# Side-chain changes at a nanobody interface with a dinitrogenase iron-molybdenum cofactor protein

## The covered surface

The binder covers two helical segments of the target, the loops that follow them and the adjoining strands, a surface that mixes glutamines and charged residues with small hydrophobic patches. The target is a protein from Enterobacterales annotated as dinitrogenase iron-molybdenum cofactor, and the sequence may represent one domain of it. The binder is a 119-residue nanobody. Nothing here is measured: all structures and outcomes come from structure prediction.

Target sequence: MITAIPVNDDRVANHFTKASHLVLVDERGVELSRTENPALGADCSGKRKLVDLLVQQQVSRVVVRNIGERMLGKLLGHQIAVYQTDCGRRLFTELCDPDTRVLTELNKPEQGTPVL

Starting nanobody: QVQLVESGGGLVQPGGSLRLSCAASGSTISDYSVGWYRQAPGEQRESVASMSSDGYTVYADSVKGRFTISRDNAKNTVALQMNSLKPEDTAVYYCHARRLLRGELYDYWGQGTQVTVSS

Co-folded model of the target and the binder:
């Protein structure tokens, strides 16, 4: 199981498509890789590259604070689980502790923010 | 619960074409993300092509423009058209189906079909 977490300076980014980097972690929370977010500052081309990256890297789960409705729909269509955290700018490593995290599954596109 | 059976593999010369087919049974795959993966000896399995339930396709960079994934929900099948084949495409190709259901991720794999591209 590979989880993608959008980060700024190792903290969970406010918006999935506006994060500077994506950290990929295994099921134990160990960092597998870190890449620049292709969607940063981007038009539709960058958002497509972000989806392509997640699928090519075999990501099965994403943890976000906020995600747009269209992006959420694309991830769900690829059967990528999307979880929302309500915590502020926490270190991404804190999401690996089941005792301290609060995660809400987003399983319908309309649970994303409309038009960003 | 879903069984996947690949067919269409074989030996082909460089520049040739093959069409892989995957028959699904046990459930319909219309709500599934489907795809093809490949694994060469001593290497990790890699994604080749993927299609979301809504028809959004993703390809590995190494196969873009040469391979085409398709599905037929009425026949419950997935296909991979492989054109302009290269020796580096030699691998076992696996059909894959994925469903997220009630927060659980279910992955189903076929047994694989060998594709060999050689002179």
């Amino acid at each position: 199981m590979i989880t993608a977490i959008p980060v700024n300076d190792d903290r969970v980014a406010n918006h999935f498509t506006k994060a500077s980097h994506l950290v990929l972690v295994d099921e134990r929370g160990v960092e597998l890789s870190r890449t620049e977010n292709p969607a940063l500052g981007a038009d539709c081309s960058g958002k497509r590259k972000l989806v392509d990256l997640l699928v090519q890297q075999q990501v099965s789960r994403v943890v976000v604070r906020n995600i747009g409705e269209r992006m959420l729909g694309k991830l769900l269509g690829h059967q990528i689980a999307v979880y929302q955290t309500d915590c502020g700018r926490r270190l991404f490593t804190e999401l690996c502790d089941p005792d301290t995290r609060v995660l809400t599954e987003l399983n319908k596109p309309e649970q994303g923010t409309p038009v960003l | 619960q879903v069984q996947l059976v690949e067919s269409g593999g074989g030996l082909v010369q460089p520049g040739g074409s093959l069409r892989l087919s995957c028959a699904a049974s046990g459930s319909t795959i219309s709500d599934y993300s489907v795809g093809w993966y490949r694994q060469a000896p001593g290497e990790q399995r890699e994604s080749v092509a993927s299609m979301s339930s809504d028809g959004y396709t993703v390809y590995a960079d190494s196969v873009k423009g040469r391979f085409t994934i398709s599905r037929d929900n009425a026949k419950n099948t997935v296909a991979l058209q492989m054109n302009s084949l290269k020796p580096e495409d030699t691998a076992v190709y696996y059909c894959h189906a994925r469903r997220l259901l009630r927060g659980e991720l279910y992955d189903y794999w076929g047994q694989g079909t060998q594709v060999t591209v050689s002179s």

Residues are numbered sequentially along each chain, not by an antibody scheme. In the starting model, CDR2 lies against the target's helical segments, around Arg48 to Gln56 and Gly77 to His78. CDR1 meets target His78 and Gln79, CDR3 reaches Ser60, Gln79 and Ala81, and the framework touches Gln58. Each variant makes one change to the incumbent, the best design so far, and is compared with it.

## The CDR3 tip and the target's Val55 helix

G103D, in CDR3, is predicted to bind more weakly than the starting design. Binder Gly103 only grazes target Tyr83 and Glu105, and with aspartate the nanobody cannot be placed reliably. A carboxylate near Glu105 may be repelled, or the loop may need the backbone freedom of glycine.

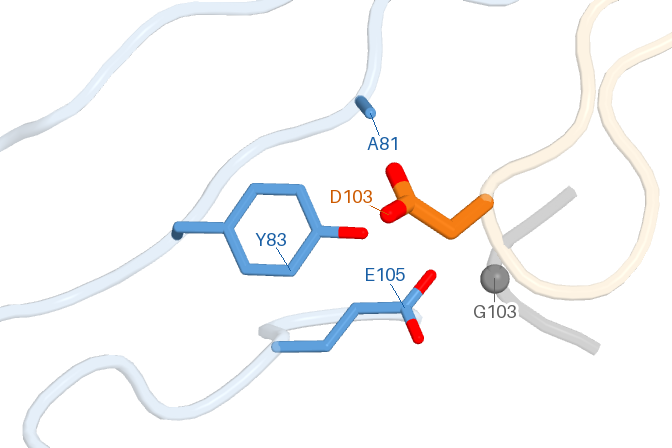
G103D beside target Ala81, Tyr83 and Glu105, with the old side chain in gray, the new one in orange and target residues in blue. Dashes in these pictures mark polar contacts in a single prediction; only those that persist from model to model count as bonds in the text.

L100Y, also in CDR3, is disfavored by the calculation. Binder Leu100 rests against target Gln79 and Ala81, and its backbone hydrogen-bonds to Gln79. The tyrosine variant has no dependable binding geometry, possibly because a rigid ring fits poorly where the leucine lies.

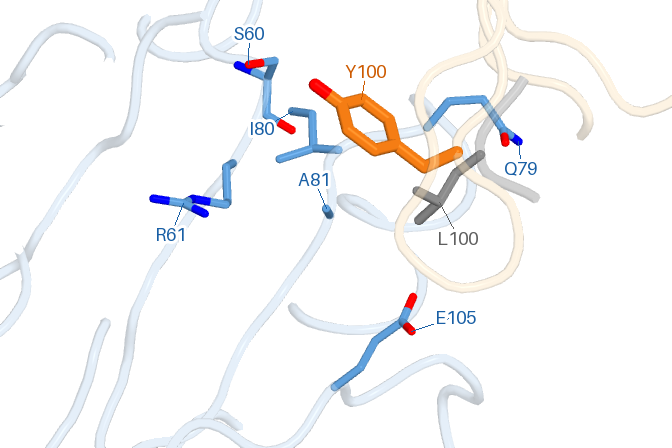
L100Y, overlaid on the earlier pose, with target Ser60, Gln79, Ile80, Ala81 and Glu105.

V58A, in CDR2, comes out behind in the prediction. Binder Val58 sits on the helix bearing target Asp52 and Val55, whereas the alanine variant finds no clear position on the target. Removing two methyl groups probably takes away useful hydrophobic contact with Val55.

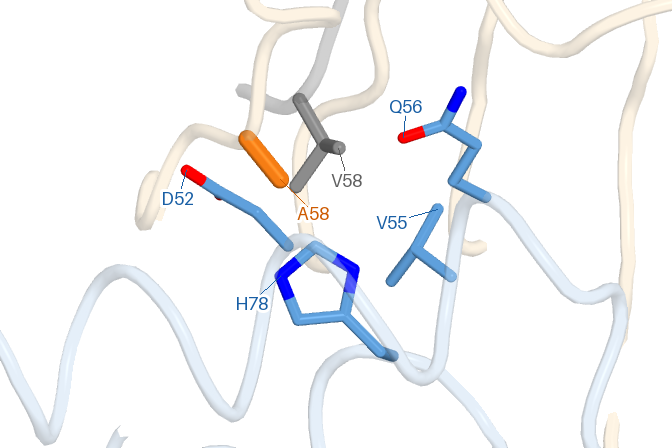
V58A with target Asp52, Val55, Gln56 and His78.

L100F is expected to reduce affinity. The contacts of binder Leu100 with target Gln79 and Ala81 again give way to an uncertain placement. Phenylalanine lacks the hydroxyl of tyrosine, so the ring itself is the likely difficulty in both variants.

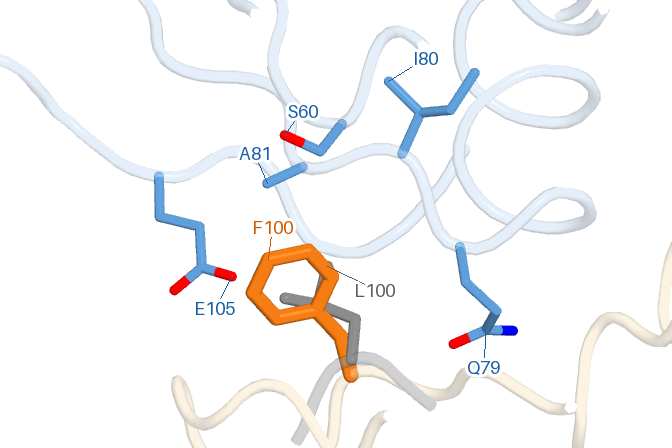
L100F, overlaid on the earlier pose, with target Ser60, Gln79, Ile80, Ala81 and Glu105.

R99G, in CDR3, is predicted to destabilize the complex. Binder Arg99 makes only glancing contact with target Gln79, yet the glycine variant is not docked with confidence. So light a contact does not explain the result, though glycine may loosen the loop that presents the neighboring residues.

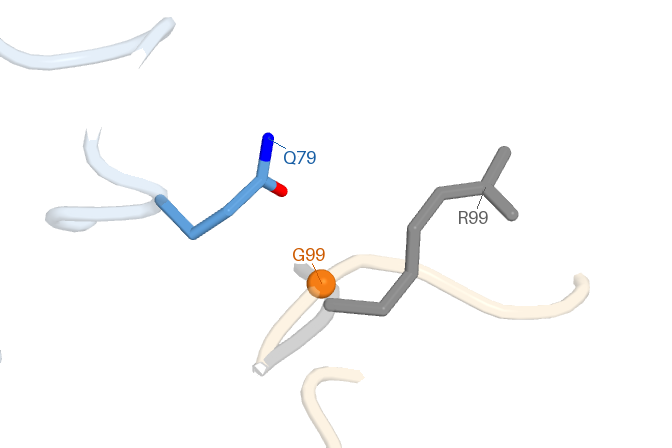
R99G, overlaid on the earlier pose, with target Gln79.

## CDR2 beside the target's His78

The calculation disfavors S50R. Binder Ser50 lies just within reach of target Val55 and His78, and arginine leaves the arrangement of the complex unresolved. The space that holds a serine may be too small for a long, charged side chain.

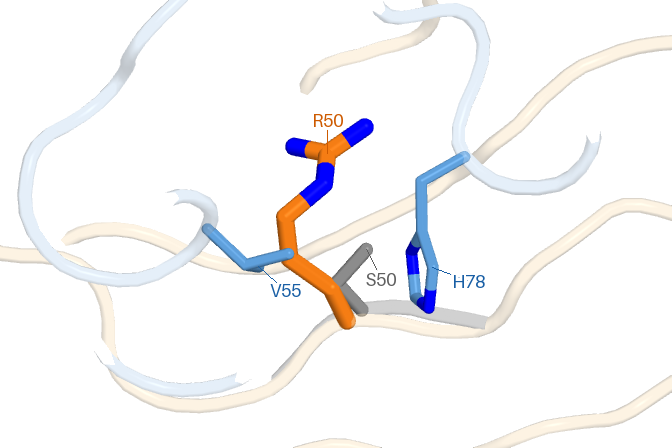
S50R with target Val55 and His78.

With S52T, the nanobody is predicted to bind more weakly. Binder Ser52 fits against target Gly77 and His78, and no trustworthy model of the complex emerges with threonine. Since threonine keeps the hydroxyl, its added methyl group probably crowds this close approach. The starting design remains the incumbent.

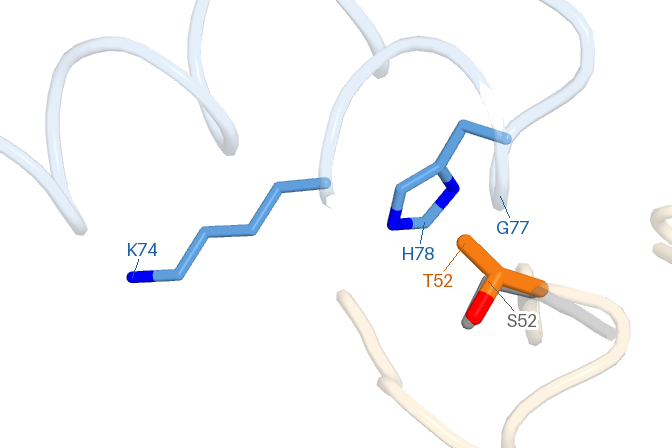
S52T, overlaid on the earlier pose, with target Lys74, Gly77 and His78.

## The target's Ser60 loop and the CDR2 edge

L105V, in CDR3, is predicted to bind more tightly and becomes the incumbent. Binder residue 105 touches target Ser60 as either leucine or valine, so the differences lie elsewhere. Binder Val58 gains contact with target Gln56, and the backbone of binder Gly103 hydrogen-bonds to target Tyr83, while the backbone bond from framework Arg45 to target Gln58 is lost. The shorter side chain may let CDR3 settle closer to the target's strands.

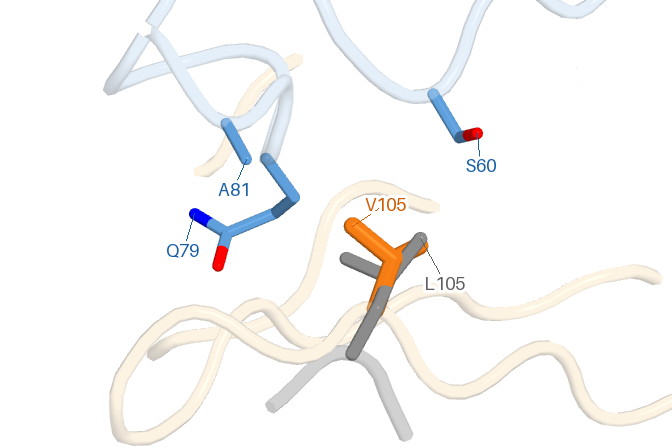
L105V with target Ser60, Gln79 and Ala81.

R98N, in CDR3, comes out far behind this incumbent in the prediction. Binder Arg98 hydrogen-bonds to the backbone of target Val59 and lies against Ser60 and Gln79, bridging two loops. Asparagine is probably too short to span them, and the variant cannot be positioned with any assurance.

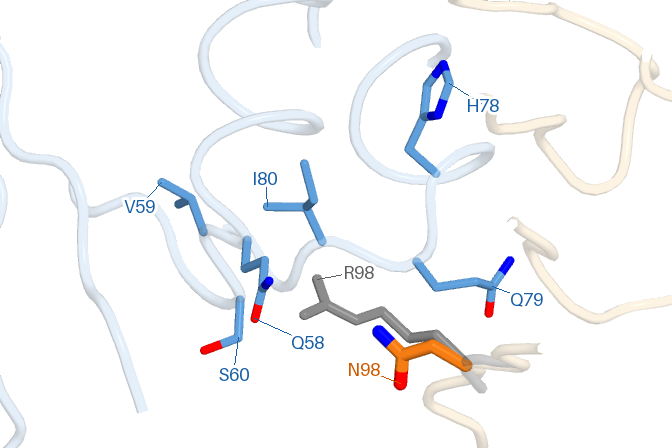
R98N, overlaid on the earlier pose, with target Gln58, Val59, Ser60 and Gln79.

Y59R, at the edge of CDR2, is expected to reduce affinity sharply. Binder Tyr59 hydrogen-bonds to target Gln56 through its backbone, which arginine could also do, yet the modelled complex becomes unreliable. The contacts do not account for this. The ring may support the nanobody's own local structure, or a positive charge may be unwelcome here.

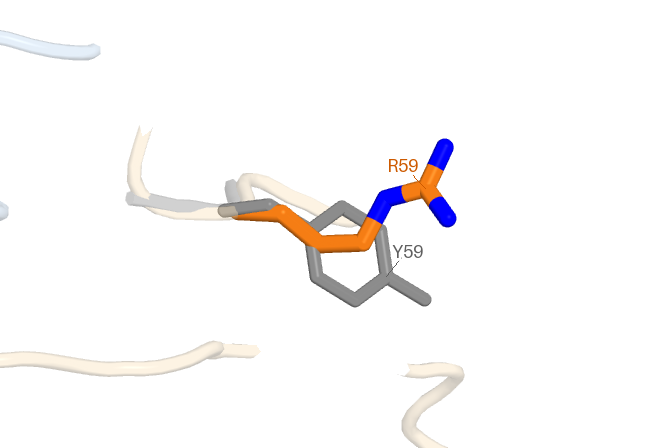
Y59R, overlaid on the earlier pose, with no target residue near enough to be drawn.

S52I is strongly disfavored by the calculation. The fit of binder Ser52 against target Gly77 and His78 is replaced by an ill-defined docking. Isoleucine, like threonine, branches at the beta carbon, and the two results suggest that there is little room for such bulk.

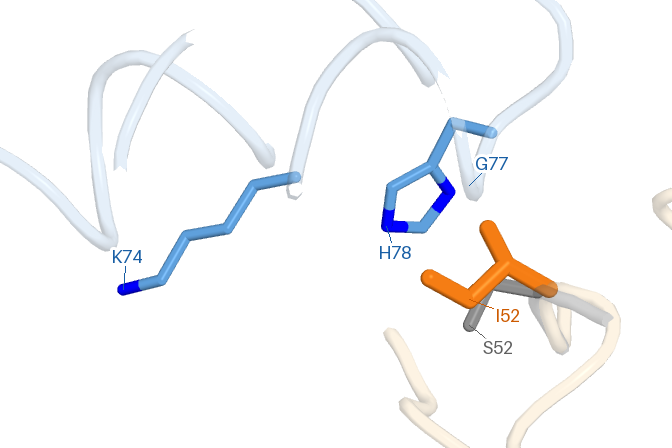
S52I, overlaid on the earlier pose, with target Lys74, Gly77 and His78.

## Binder loops facing the target's strands and Gln56

L100R is predicted to stabilize the complex and is carried forward with L105V. Binder Arg100 keeps the leucine's backbone hydrogen bond to target Gln79 and its contacts with Gln79 and Ala81, and adds a salt bridge to target Glu105. Unlike the aromatic rings, its flexible chain can presumably follow the surface as leucine does while bringing a charged tip to a polar partner.

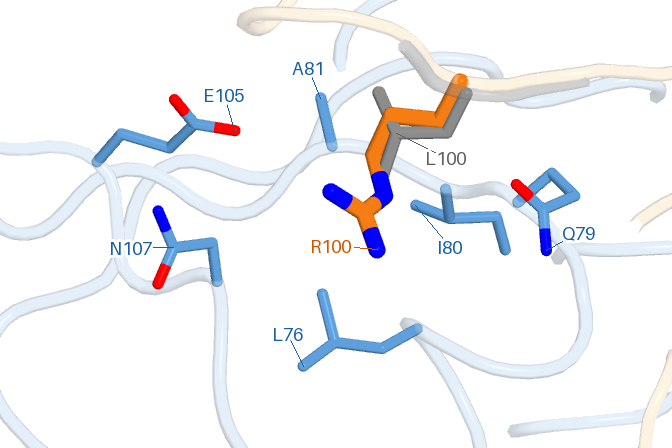
L100R with target Leu76, Gln79, Ile80, Ala81 and Glu105.

R98Q is predicted to bind much more weakly than the new incumbent. The bond from binder Arg98 to the backbone of target Val59, and its contacts with Ser60 and Gln79, have no credible counterpart in the variant. Glutamine is longer than asparagine and can donate hydrogen bonds, but it still lacks the reach and charge of arginine.

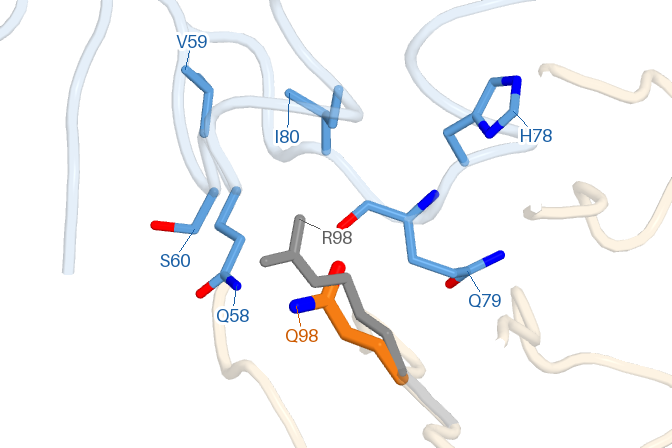
R98Q, overlaid on the earlier pose, with target Gln58, Val59, Ser60 and Gln79.

Y59W leaves predicted affinity essentially unchanged and is not adopted. Binder Trp59 makes the same backbone hydrogen bond to target Gln56 as the tyrosine. Set against the arginine result, this suggests that the position prefers an aromatic residue, although neither ring contacts the target.

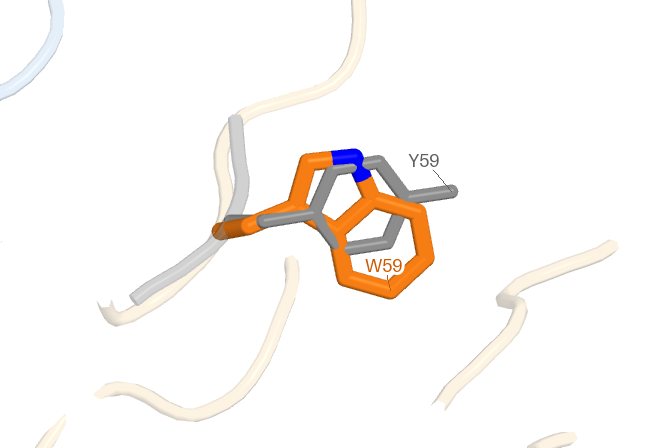
Y59W, with no target residue near enough to be drawn.

G103E is predicted to destabilize the complex severely. In the incumbent, the backbone of binder Gly103 hydrogen-bonds to target Tyr83 and Glu105, but glutamate yields no convincing complex. Both acidic replacements fare poorly, which fits either repulsion by Glu105 or a need for glycine at this close approach.

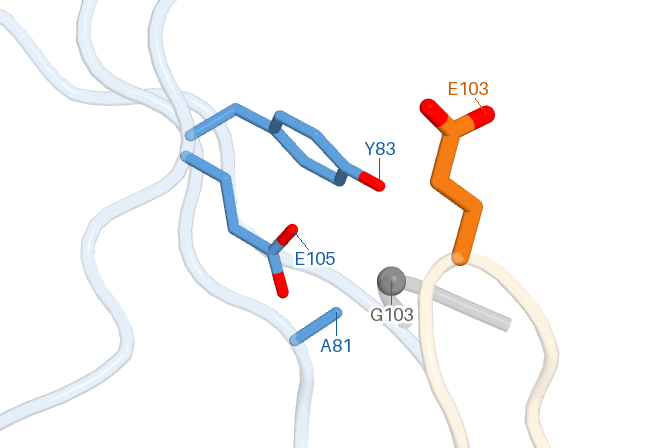
G103E with target Ala81, Tyr83 and Glu105.

R98K falls far behind in the prediction. Lysine keeps the positive charge, yet the bridge that binder Arg98 forms from target Val59 and Ser60 to Gln79 is not reliably reproduced. Charge alone appears insufficient, and the length and flat, hydrogen-bonding guanidinium group of arginine are probably what the site needs.

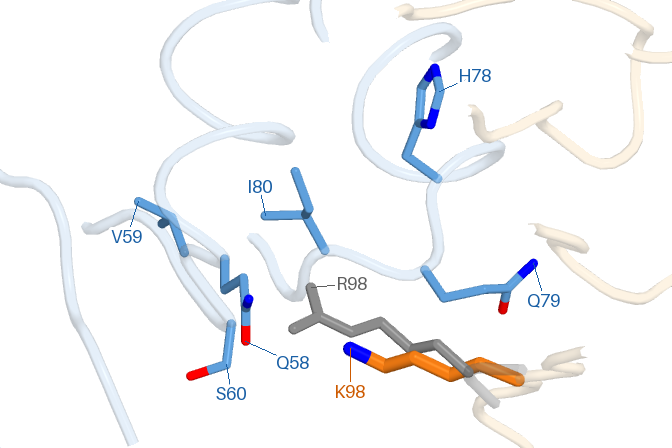
R98K, overlaid on the earlier pose, with target Gln58, Val59, Ser60 and Gln79.

## Around the target's Gly77 and Gln79

S53I, in CDR2, is expected to enhance affinity and joins L105V and L100R in the incumbent. Binder Ser53 forms a main-chain to main-chain hydrogen bond with target Gly77, and isoleucine keeps it while also resting against that glycine. Binder Arg100 gains a further hydrogen bond to target Gln79. Glycine leaves the helix surface exposed, and a hydrophobic side chain can plausibly cover it from position 53 without the crowding inferred at position 52.

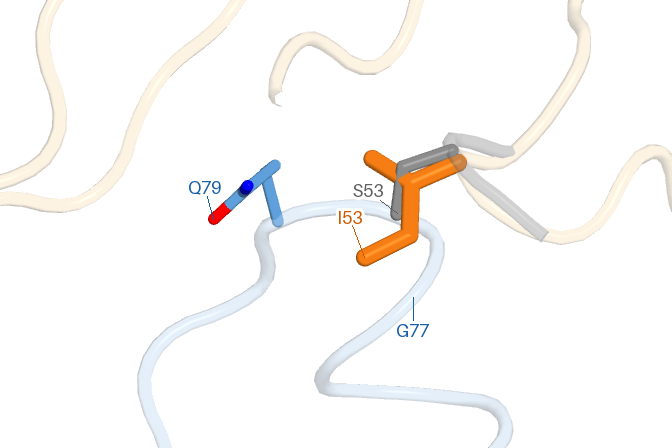
S53I with target Gly77 and Gln79.

R100L, which restores the original leucine, comes out about level in the prediction, and arginine is retained. In the incumbent, binder Arg100 hydrogen-bonds to target Gln79 and the backbone of Leu76, and lies along Leu76, Gln79, Ile80 and Ala81; the salt bridge to Glu105 is no longer seen. Leucine keeps only the backbone bond to Gln79 and the contacts with Gln79 and Ala81, and binder Asp31 loses its own backbone bond to Gln79. These losses do not explain the even result, which suggests that the advantage of arginine depends on the rest of the design.

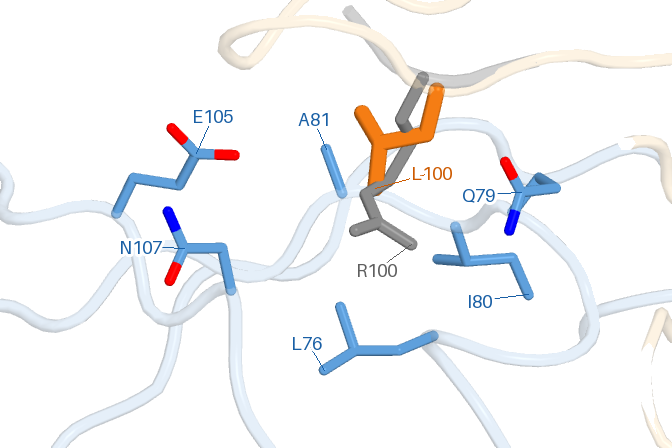
R100L with target Leu76, Gln79, Ile80, Ala81 and Glu105.

## The whole interface

The best design carries S53I, L100R and L105V. It is predicted to bind far more tightly than the starting nanobody, although confidence in its modelled interface is only moderate.

Final nanobody: QVQLVESGGGLVQPGGSLRLSCAASGSTISDYSVGWYRQAPGEQRESVASMSIDGYTVYADSVKGRFTISRDNAKNTVALQMNSLKPEDTAVYYCHARRRLRGEVYDYWGQGTQVTVSS

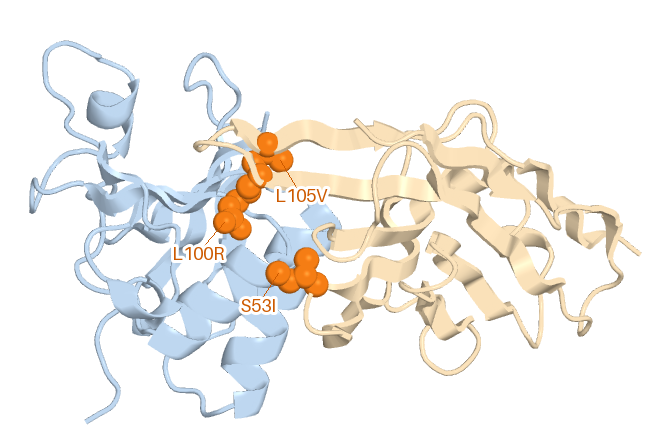
The final complex, with the target in pale blue, the binder in pale orange and the side chains that differ from the start as orange spheres.

The predictions favor a binder that surrounds target Gln79, here with Asp31, Ser33, Arg98 and Arg100, and that makes backbone hydrogen bonds across the site. In CDR3, they favor arginine at 98, reaching the backbone of target Val59, and neither asparagine, glutamine nor lysine substitutes for it. Position 100 suits a flexible, non-aromatic side chain along target Gln79 and Ala81, with arginine ahead of leucine in one background and level in another. Glycine is preferred at 103, next to target Tyr83 and Glu105, and valine is preferred to leucine at 105, against target Ser60.

In CDR2, the calculations favor small serines at 50 and 52 beside target His78, a hydrophobic isoleucine at 53 over target Gly77, valine at 58 on the target's Val55 helix, and an aromatic residue at 59. They disfavor arginine at binder positions 50 and 59, beta-branched residues at 52, trimming 58 to alanine, glycine at 99, aromatic rings at 100 and acidic side chains at 103.